Mutating a minibinder against a PDZ domain-containing protein from Niabella

Target sequence: MDSFGVQKPSLKKLAHQPAIPALTIMTGDVSNIKPVDFLGGLIKSVDGLGDRSAYGLPDENGVIVINEGKGLLEQSKLHAKDVILMADGKKIESVKELLDIYHTLKNFNSIINLSIIRGQQQMEIKLKIK

Starting binder sequence: SYLEEFIRKLEAMDDPMIHILVKVLRELMREYREAEGSNEERAEETGRLIKMLITILMDLARERQ

Co-folded model of the target and the binder:
């Protein structure tokens, strides 16, 4: 099978979104599979048994830091390959849950307390959000 | 705003406890805005209460769906 032949019609239709980018924006859903930008870095949800095994996680939940970038993730001392498991005592199962907490708190708080795993060790990180 | 959309979804739920807690949240938000810029210590205290209440509401909303 030719990769451009299989992908071309679907990608063309998506790329051919003529004047309705708002529909994509209005879904608001964050893909658990694809990385997203957050506070200057790049994050994604833990995806399946492969990620659980690769990062030594207790279950298939959490948010992986792909790249801390240059910004508040880096300033908060988060590193690539960290996995966020808890935020302010609440279990974080996905990027959506982390973003929900961030967006509800960002106007009233300057810190979110994270529990993370780094190299099979759990630790606490104060995430700067202002 | 994202927070107002979150609150609107909570208010649409048929749960009297969530409705009471949302009223408390709105009072705390008003208190935060009054303290912000003039009484930073009180703004920080109120912000911590807002965080606690939002966390509780998120858990309750997940349980009720």
């Amino acid at each position: 099978m030719d990769s451009f032949g299989v992908q071309k019609p679907s990608l063309k239709k998506l790329a051919h979104q003529p004047a309705i980018p708002a529909l994509t924006i209005m879904t608001g859903d964050v893909s658990n599979i694809k990385p997203v930008d957050f506070l200057g870095g790049l994050i994604k949800s833990v995806d399946g048994l492969g990620d659980r095994s690769a990062y030594g996680l207790p279950d298939e939940n959490g948010v992986i830091v792909i790249n801390e970038g240059k910004g508040l993730l880096e300033q908060s001392k988060l590193h690539a390959k960290d996995v966020i498991l808890m935020a302010d005592g609440k279990k974080i199962e996905s990027v959506k849950e982390l973003l929900d907490i961030y967006h509800t708190l960002k106007n009233f708080n300057s810190i979110i307390n994270l529990s993370i795993i780094r190299g099979q060790q759990q630790m606490e990180i104060k995430l700067k959000i202002k | 705003s994202y927070l107002e959309e979150f609150i609107r979804k909570l208010e649409a739920m048929d749960d009297p406890m969530i409705h009471i807690l949302v009223k408390v949240l709105r009072e705390l938000m008003r208190e935060y805005r009054e303290a912000e810029g003039s009484n930073e210590e009180r703004a920080e205290e109120t912000g911590r209460l807002i965080k606690m209440l939002i966390t509780i509401l998120m858990d309750l909303a997940r349980e009720r769906q």

All structures and binding outcomes here are computational predictions, and none has been measured.

How does a binder with p.Tyr2Asn in helix 1 and p.Arg48Trp in helix 3 compare with the starting design?

Result: It scores below the start, which remains the running best. Asn2 keeps tyrosine's hydrogen bond to the target's Asp100 and its contact with His103, but no longer packs against Asp100 or Thr104. Residue 48 only grazes the target's Asn109 in either form. Elsewhere, binder Phe6, Ile54 and Arg62 lose contacts with target Thr104, Leu105 and Glu97, respectively, suggesting a looser fit.

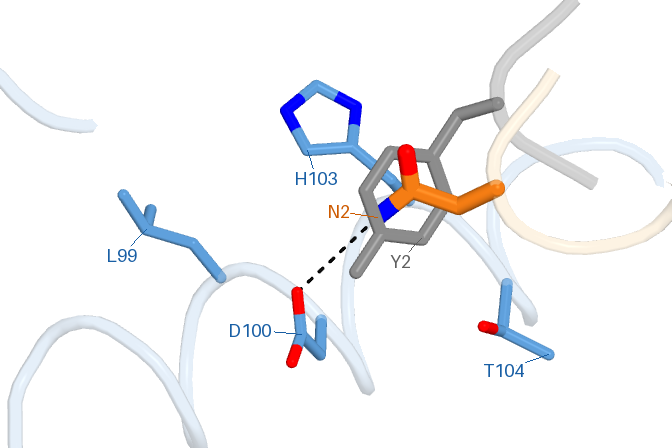
The p.Tyr2Asn site near target Asp100, His103 and Thr104, with the old side chain gray, the new one orange and target residues blue. Each close-up shows one of several predicted models, with close polar atoms joined by dashes; only those that persist from model to model count as bonds in the text.

What happens with p.Leu3Ile in helix 1 and p.Tyr32Phe in helix 2?

Result: This mutant scores above the start and becomes the running best. Ile3 stays against the target's Phe108 but leaves Thr104. Lacking a hydroxyl, Phe32 gives up hydrogen bonds to the target's Lys130 and Asn107 backbone, and packs on Asn107 as well as Phe108. Those bonds appear dispensable, though either mutation could explain the gain.

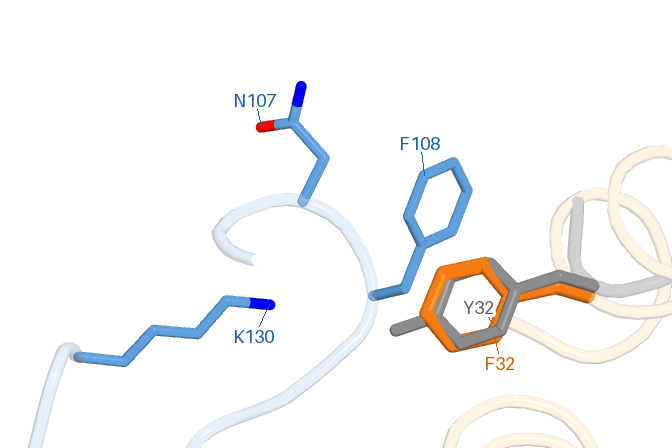
The p.Tyr32Phe site with target Asn107, Phe108 and Lys130.

How does p.Tyr2Gln with p.Phe32Val fare?

Result: It scores far below the running best, with no reliable binding pose. Two rings go at once: one lay against the target's Asp100, His103 and Thr104, the other against Asn107 and Phe108. The smaller replacements probably cover these surfaces less well.

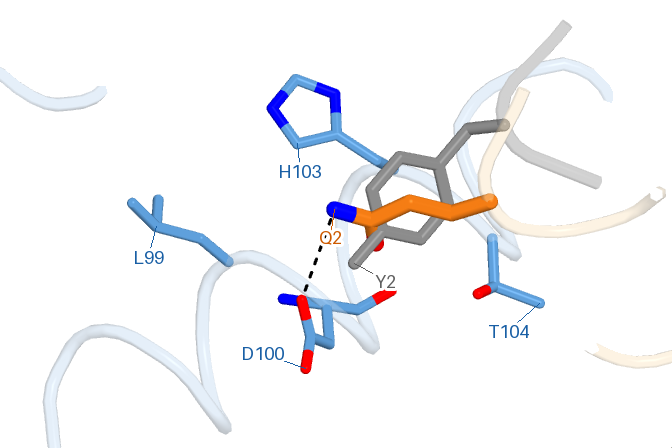
The p.Tyr2Gln site with target Asp100, His103 and Thr104.

What follows from p.Phe32Gln and, in helix 3, p.Ile54Leu?

Result: The pair scores far below the running best. Gln32 still touches the target's Phe108 and hydrogen-bonds to its backbone, but leaves Asn107. Leu54 adds target Phe108 to isoleucine's partners, Thor104 and Leu105. These contacts do not explain the drop, although a polar amide may be a poor substitute for a ring.

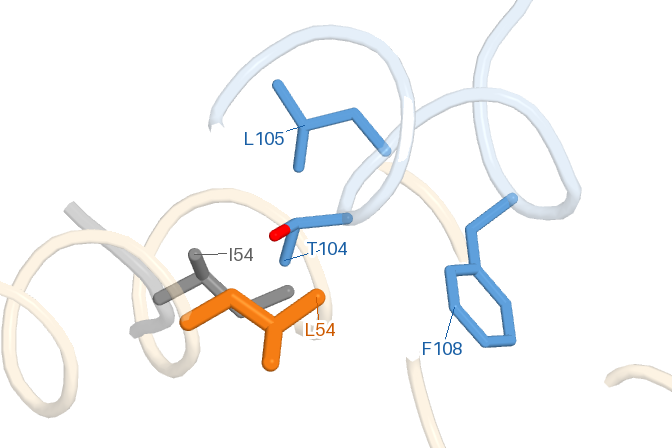
The p.Ile54Leu site with target Thr104, Leu105 and Phe108.

Where do p.Ile54Val and p.Asp59Met, both in helix 3, leave the design?

Result: It scores above the running best, and both mutations carry forward. The smaller Val54 retains the target's Thr104 and Leu105. Asp59 had no stable partner by this stage, whereas Met59 packs on the target's Lys90, plausibly along its hydrocarbon stem. Binder Ile3 also reaches target Thr104, and binder Arg62 gains a salt bridge to Glu93 and a hydrogen bond to the Lys91 backbone.

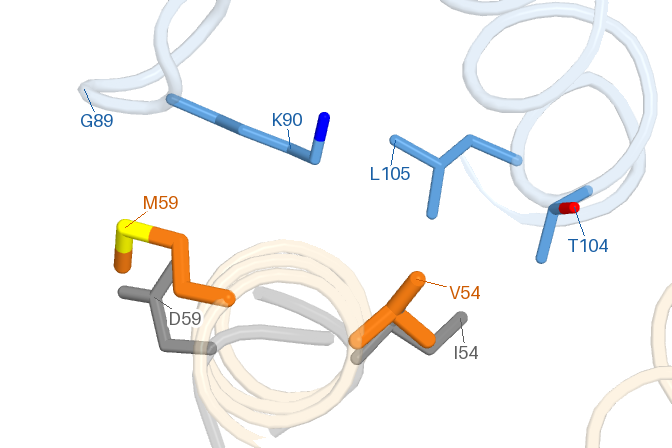
The p.Ile54Val and p.Asp59Met sites with target Lys90, Thr104 and Leu105.

What is the effect of p.Ile3Val with p.Ile50His in helix 3?

Result: The mutant scores far below the running best and has no dependable pose. Both isoleucines packed on the target's Phe108, and Ile3 also on Thr104. Shortening one and making the other polar may disrupt the hydrophobic cover around that ring.

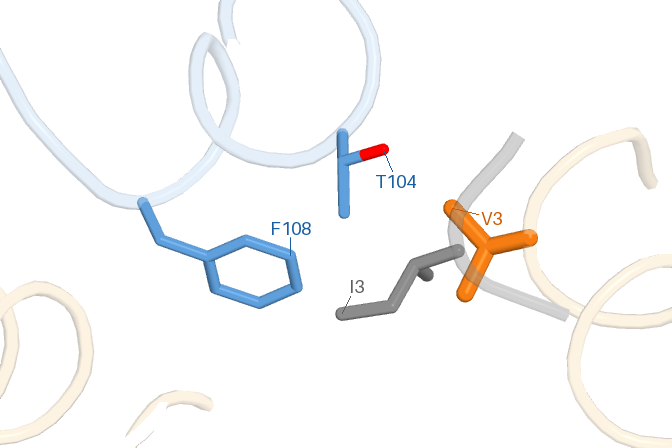
The p.Ile3Val mutant overlaid on the earlier pose, with target Thr104 and Phe108.

How do p.Lys51Tyr and p.Thr55Tyr in helix 3 perform?

Result: Together they score far below the running best, and no convincing complex emerges. Lys51 had formed a salt bridge with the target's Asp88, hydrogen-bonded to the Ile111 backbone and packed on Leu105 and Asn109. Thr55 had touched target Lys90. Tyrosine cannot supply lysine's charge, and two bulky rings may crowd this face.

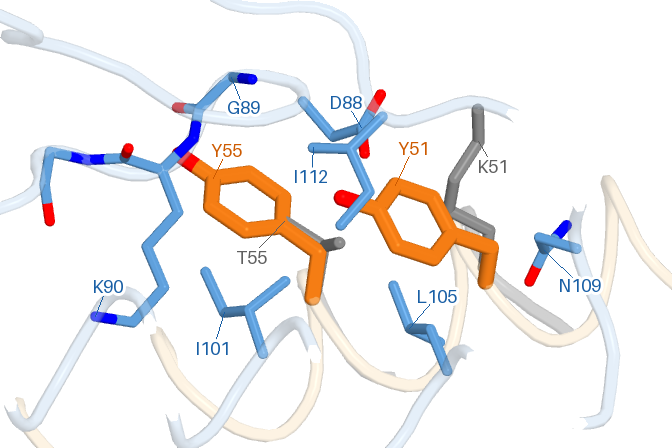
The p.Lys51Tyr and p.Thr55Tyr mutant overlaid on the earlier pose, with target Asp88, Lys90, Leu105 and Asn109.

What about p.Tyr2Lys with p.Met29Gln in helix 2?

Result: This combination scores far below the running best. Residue 2 still touches the target's His103, by now tyrosine's only partner, and residue 29 still touches Phe108. The pose shifts, however, separating binder Met59 from target Lys90 and binder Arg62 from the Lys91 backbone. Glutamine may suit the aromatic surface less than methionine does, but the lysine could equally be responsible.

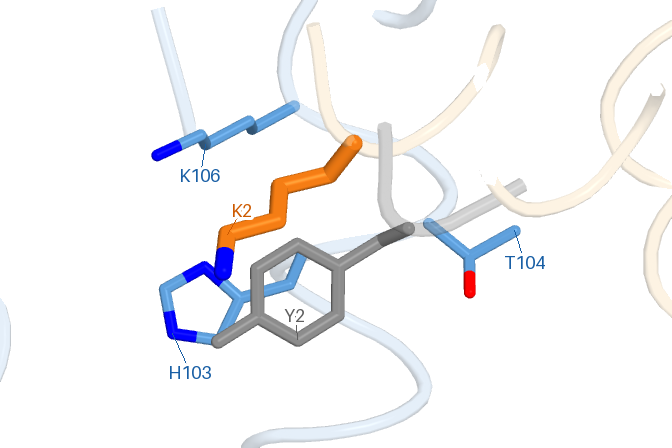
The p.Tyr2Lys site with target His103, Thr104 and Lys106.

How does the binder respond to p.Tyr2Gln and p.Phe6Tyr, both in helix 1?

Result: It scores far below the running best. Gln2 keeps the contact with the target's His103, while residue 6 goes from brushing Thr104 to having no lasting target contact. Such small differences leave the size of the loss unexplained.

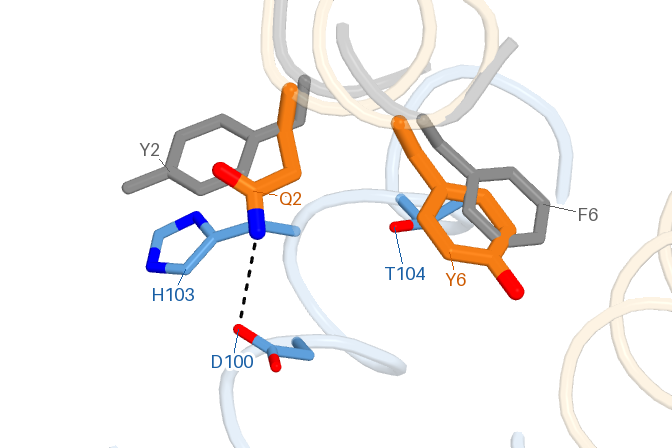
The p.Tyr2Gln and p.Phe6Tyr sites with target Asp100, His103 and Thr104.

What do p.Tyr2His and p.Thr55Ile do together?

Result: They score above the running best, and both are kept. His2 preserves a ring against the target's His103. Where threonine touched only target Lys90, Ile55 also packs on Asp88 and Ile101, though binder Arg62 loses its bond to the Lys91 backbone. The broader nonpolar packing is a plausible source of the gain, but neither mutation is tested alone.

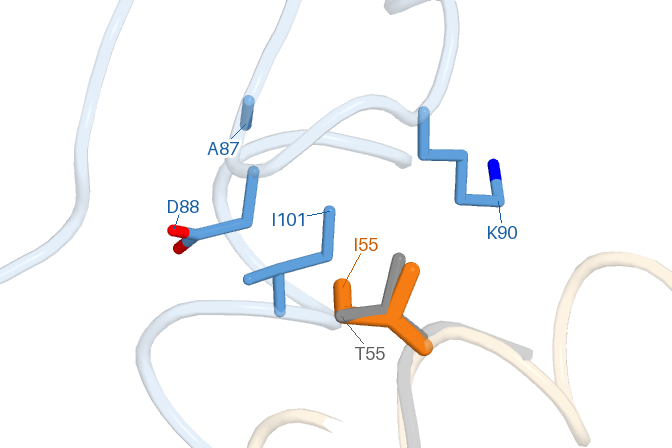
The p.Thr55Ile site with target Ala87, Asp88, Lys90 and Ile101.

How does p.Ile3Tyr with p.Ile55Asp compare?

Result: The mutant scores far below the running best, without a trustworthy pose. Tyrosine may be too large for Ile3's place against the target's Thr104 and Phe108. Aspartate replaces Ile55's packing on target Asp88, Lys90 and Ile101 with a negative charge that Asp88 could repel.

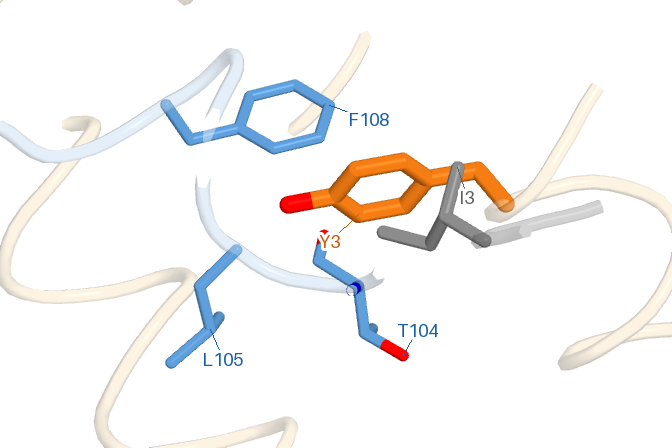
The p.Ile3Tyr mutant overlaid on the earlier pose, with target Thr104, Leu105 and Phe108.

What comes of p.Phe32Val with p.Met58Lys in helix 3?

Result: It scores far below the running best, and its placement on the target is uncertain. The ring against the target's Phe108 is removed. Met58 had packed on target Lys90, Ile101 and Thr104, so lysine there would probably put a positive charge beside both another lysine and a hydrophobic surface.

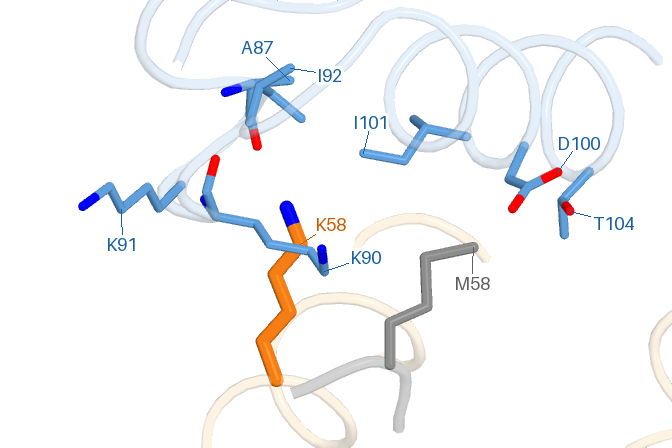
The p.Met58Lys mutant overlaid on the earlier pose, with target Lys90, Ile101 and Thr104.

Where do p.Phe6Met and p.Phe32Trp place the binder?

Result: It scores about level with the running best, which is retained. Met6 packs on the target's Thr104, which phenylalanine only skimmed. Trp32 keeps target Phe108 and adds Asn107. A larger ring seems acceptable, but the extra contacts bring no clear predicted benefit.

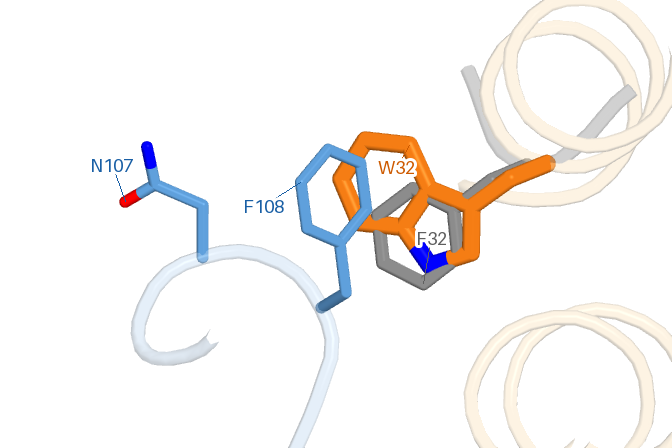
The p.Phe32Trp site with target Asn107 and Phe108.

What is the outcome of p.Phe32Ser with p.Ile50Phe?

Result: This pair scores below the running best. Both positions still touch the target's Phe108, and Phe50 also reaches Leu105. Binder His2 gains target Thr104, but binder Ile3 loses both Thr104 and Phe108. The new ring may displace Ile3, or serine may offer too little surface.

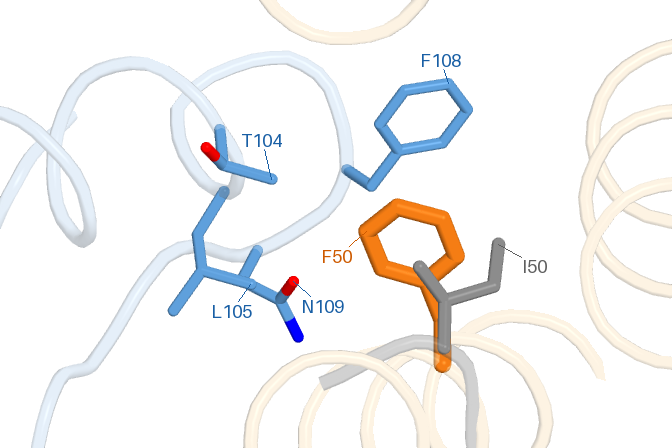
The p.Ile50Phe site with target Thr104, Leu105, Phe108 and Asn109.

How do p.Ile3Thr and p.Met58Ile fare?

Result: They score roughly the same as the running best and are not adopted. Thr3 keeps the target's Phe108 and trades packing on Thr104 for a hydrogen bond to its backbone. Ile58 holds target Lys90 and Ile101 but loses Thr104. Both branched replacements appear tolerated, at least together.

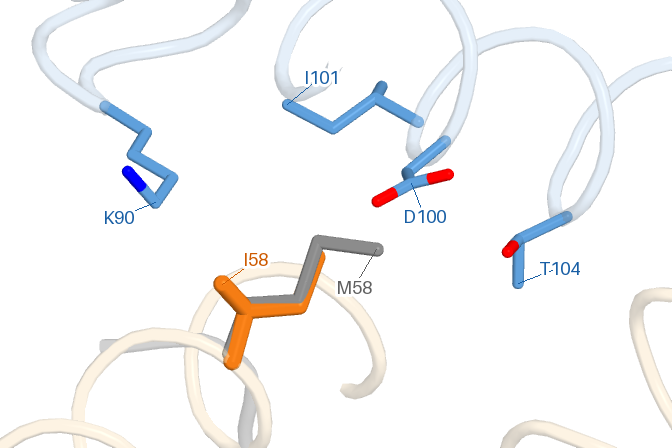
The p.Met58Ile site with target Lys90, Ile101 and Thr104.

What happens with p.Met29Arg and p.Lys51Pro?

Result: The design scores far below the running best, with no well-defined pose. Arginine brings a charge to where Met29 packed on the target's Phe108. Proline cannot make Lys51's bonds to target Asp88 and Ile111, and is also likely to distort helix 3.

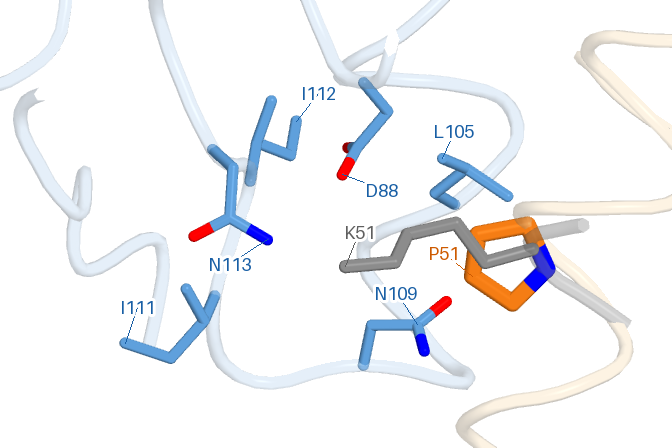
The p.Lys51Pro mutant overlaid on the earlier pose, with target Asp88, Leu105, Asn109 and Ile111.

How does p.Gly47Asp in helix 3 combine with p.Met58Ile?

Result: The mutant scores far below the running best and yields no credible pose. Gly47's backbone had hydrogen-bonded to the target's Asn109, a close approach that may leave no room for aspartate. Since Ile58 was tolerated alongside Thr3, Asp47 is the likelier cause, although Met58's packing on target Lys90, Ile101 and Thr104 is also at stake.

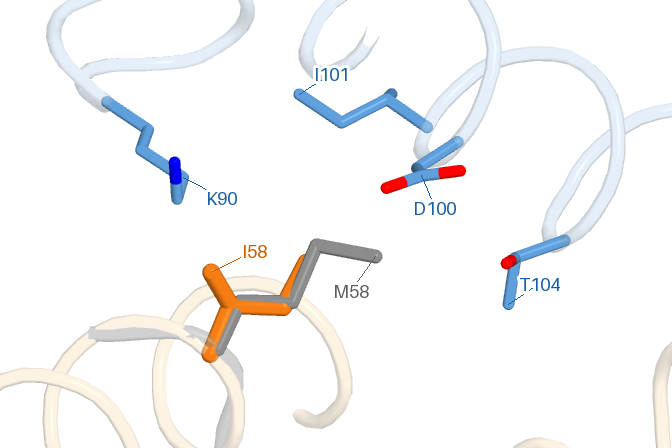
The p.Met58Ile mutant overlaid on the earlier pose, with target Lys90, Ile101 and Thr104.

The best design overall carries p.Tyr2His, p.Leu3Ile, p.Tyr32Phe, p.Ile54Val, p.Thr55Ile and p.Asp59Met. It scores far above the start, and its interface is predicted with confidence.

Final binder sequence: SHIEEFIRKLEAMDDPMIHILVKVLRELMREFREAEGSNEERAEETGRLIKMLVIILMMLARERQ

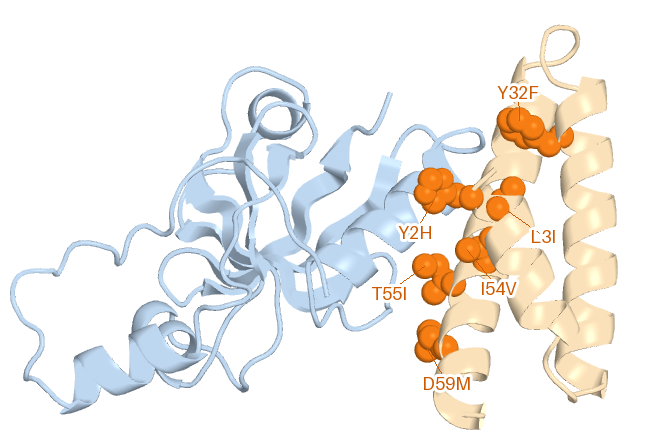
The final complex, with the target pale blue, the binder pale orange and side chains that differ from the start as orange spheres.

The predictions favor mostly nonpolar cover for the target's Phe108, supplied by binder Ile3, Met29, Ile50 and an aromatic residue at 32. Along the target's helix, they favor a ring at binder position 2 against His103 and a compact valine at 54 against Thr104 and Leu105. Binder positions 55, 58 and 59 do well with aliphatic side chains or methionine around target Lys90, with 55 and 58 also covering Ile101. The polar anchors to preserve are binder Gly47 against target Asn109, Lys51 against Asp88 and the Ile111 backbone, and Arg62 against Glu93 and Glu97.

The predictions disfavor small or nonaromatic residues at binder positions 2 and 32, polar replacements at 29 and 50, charges at 47, 55 and 58, tyrosine at 3 or 55, and loss of Lys51. Because every mutant changes two positions, these preferences are inferences from pairs of mutations.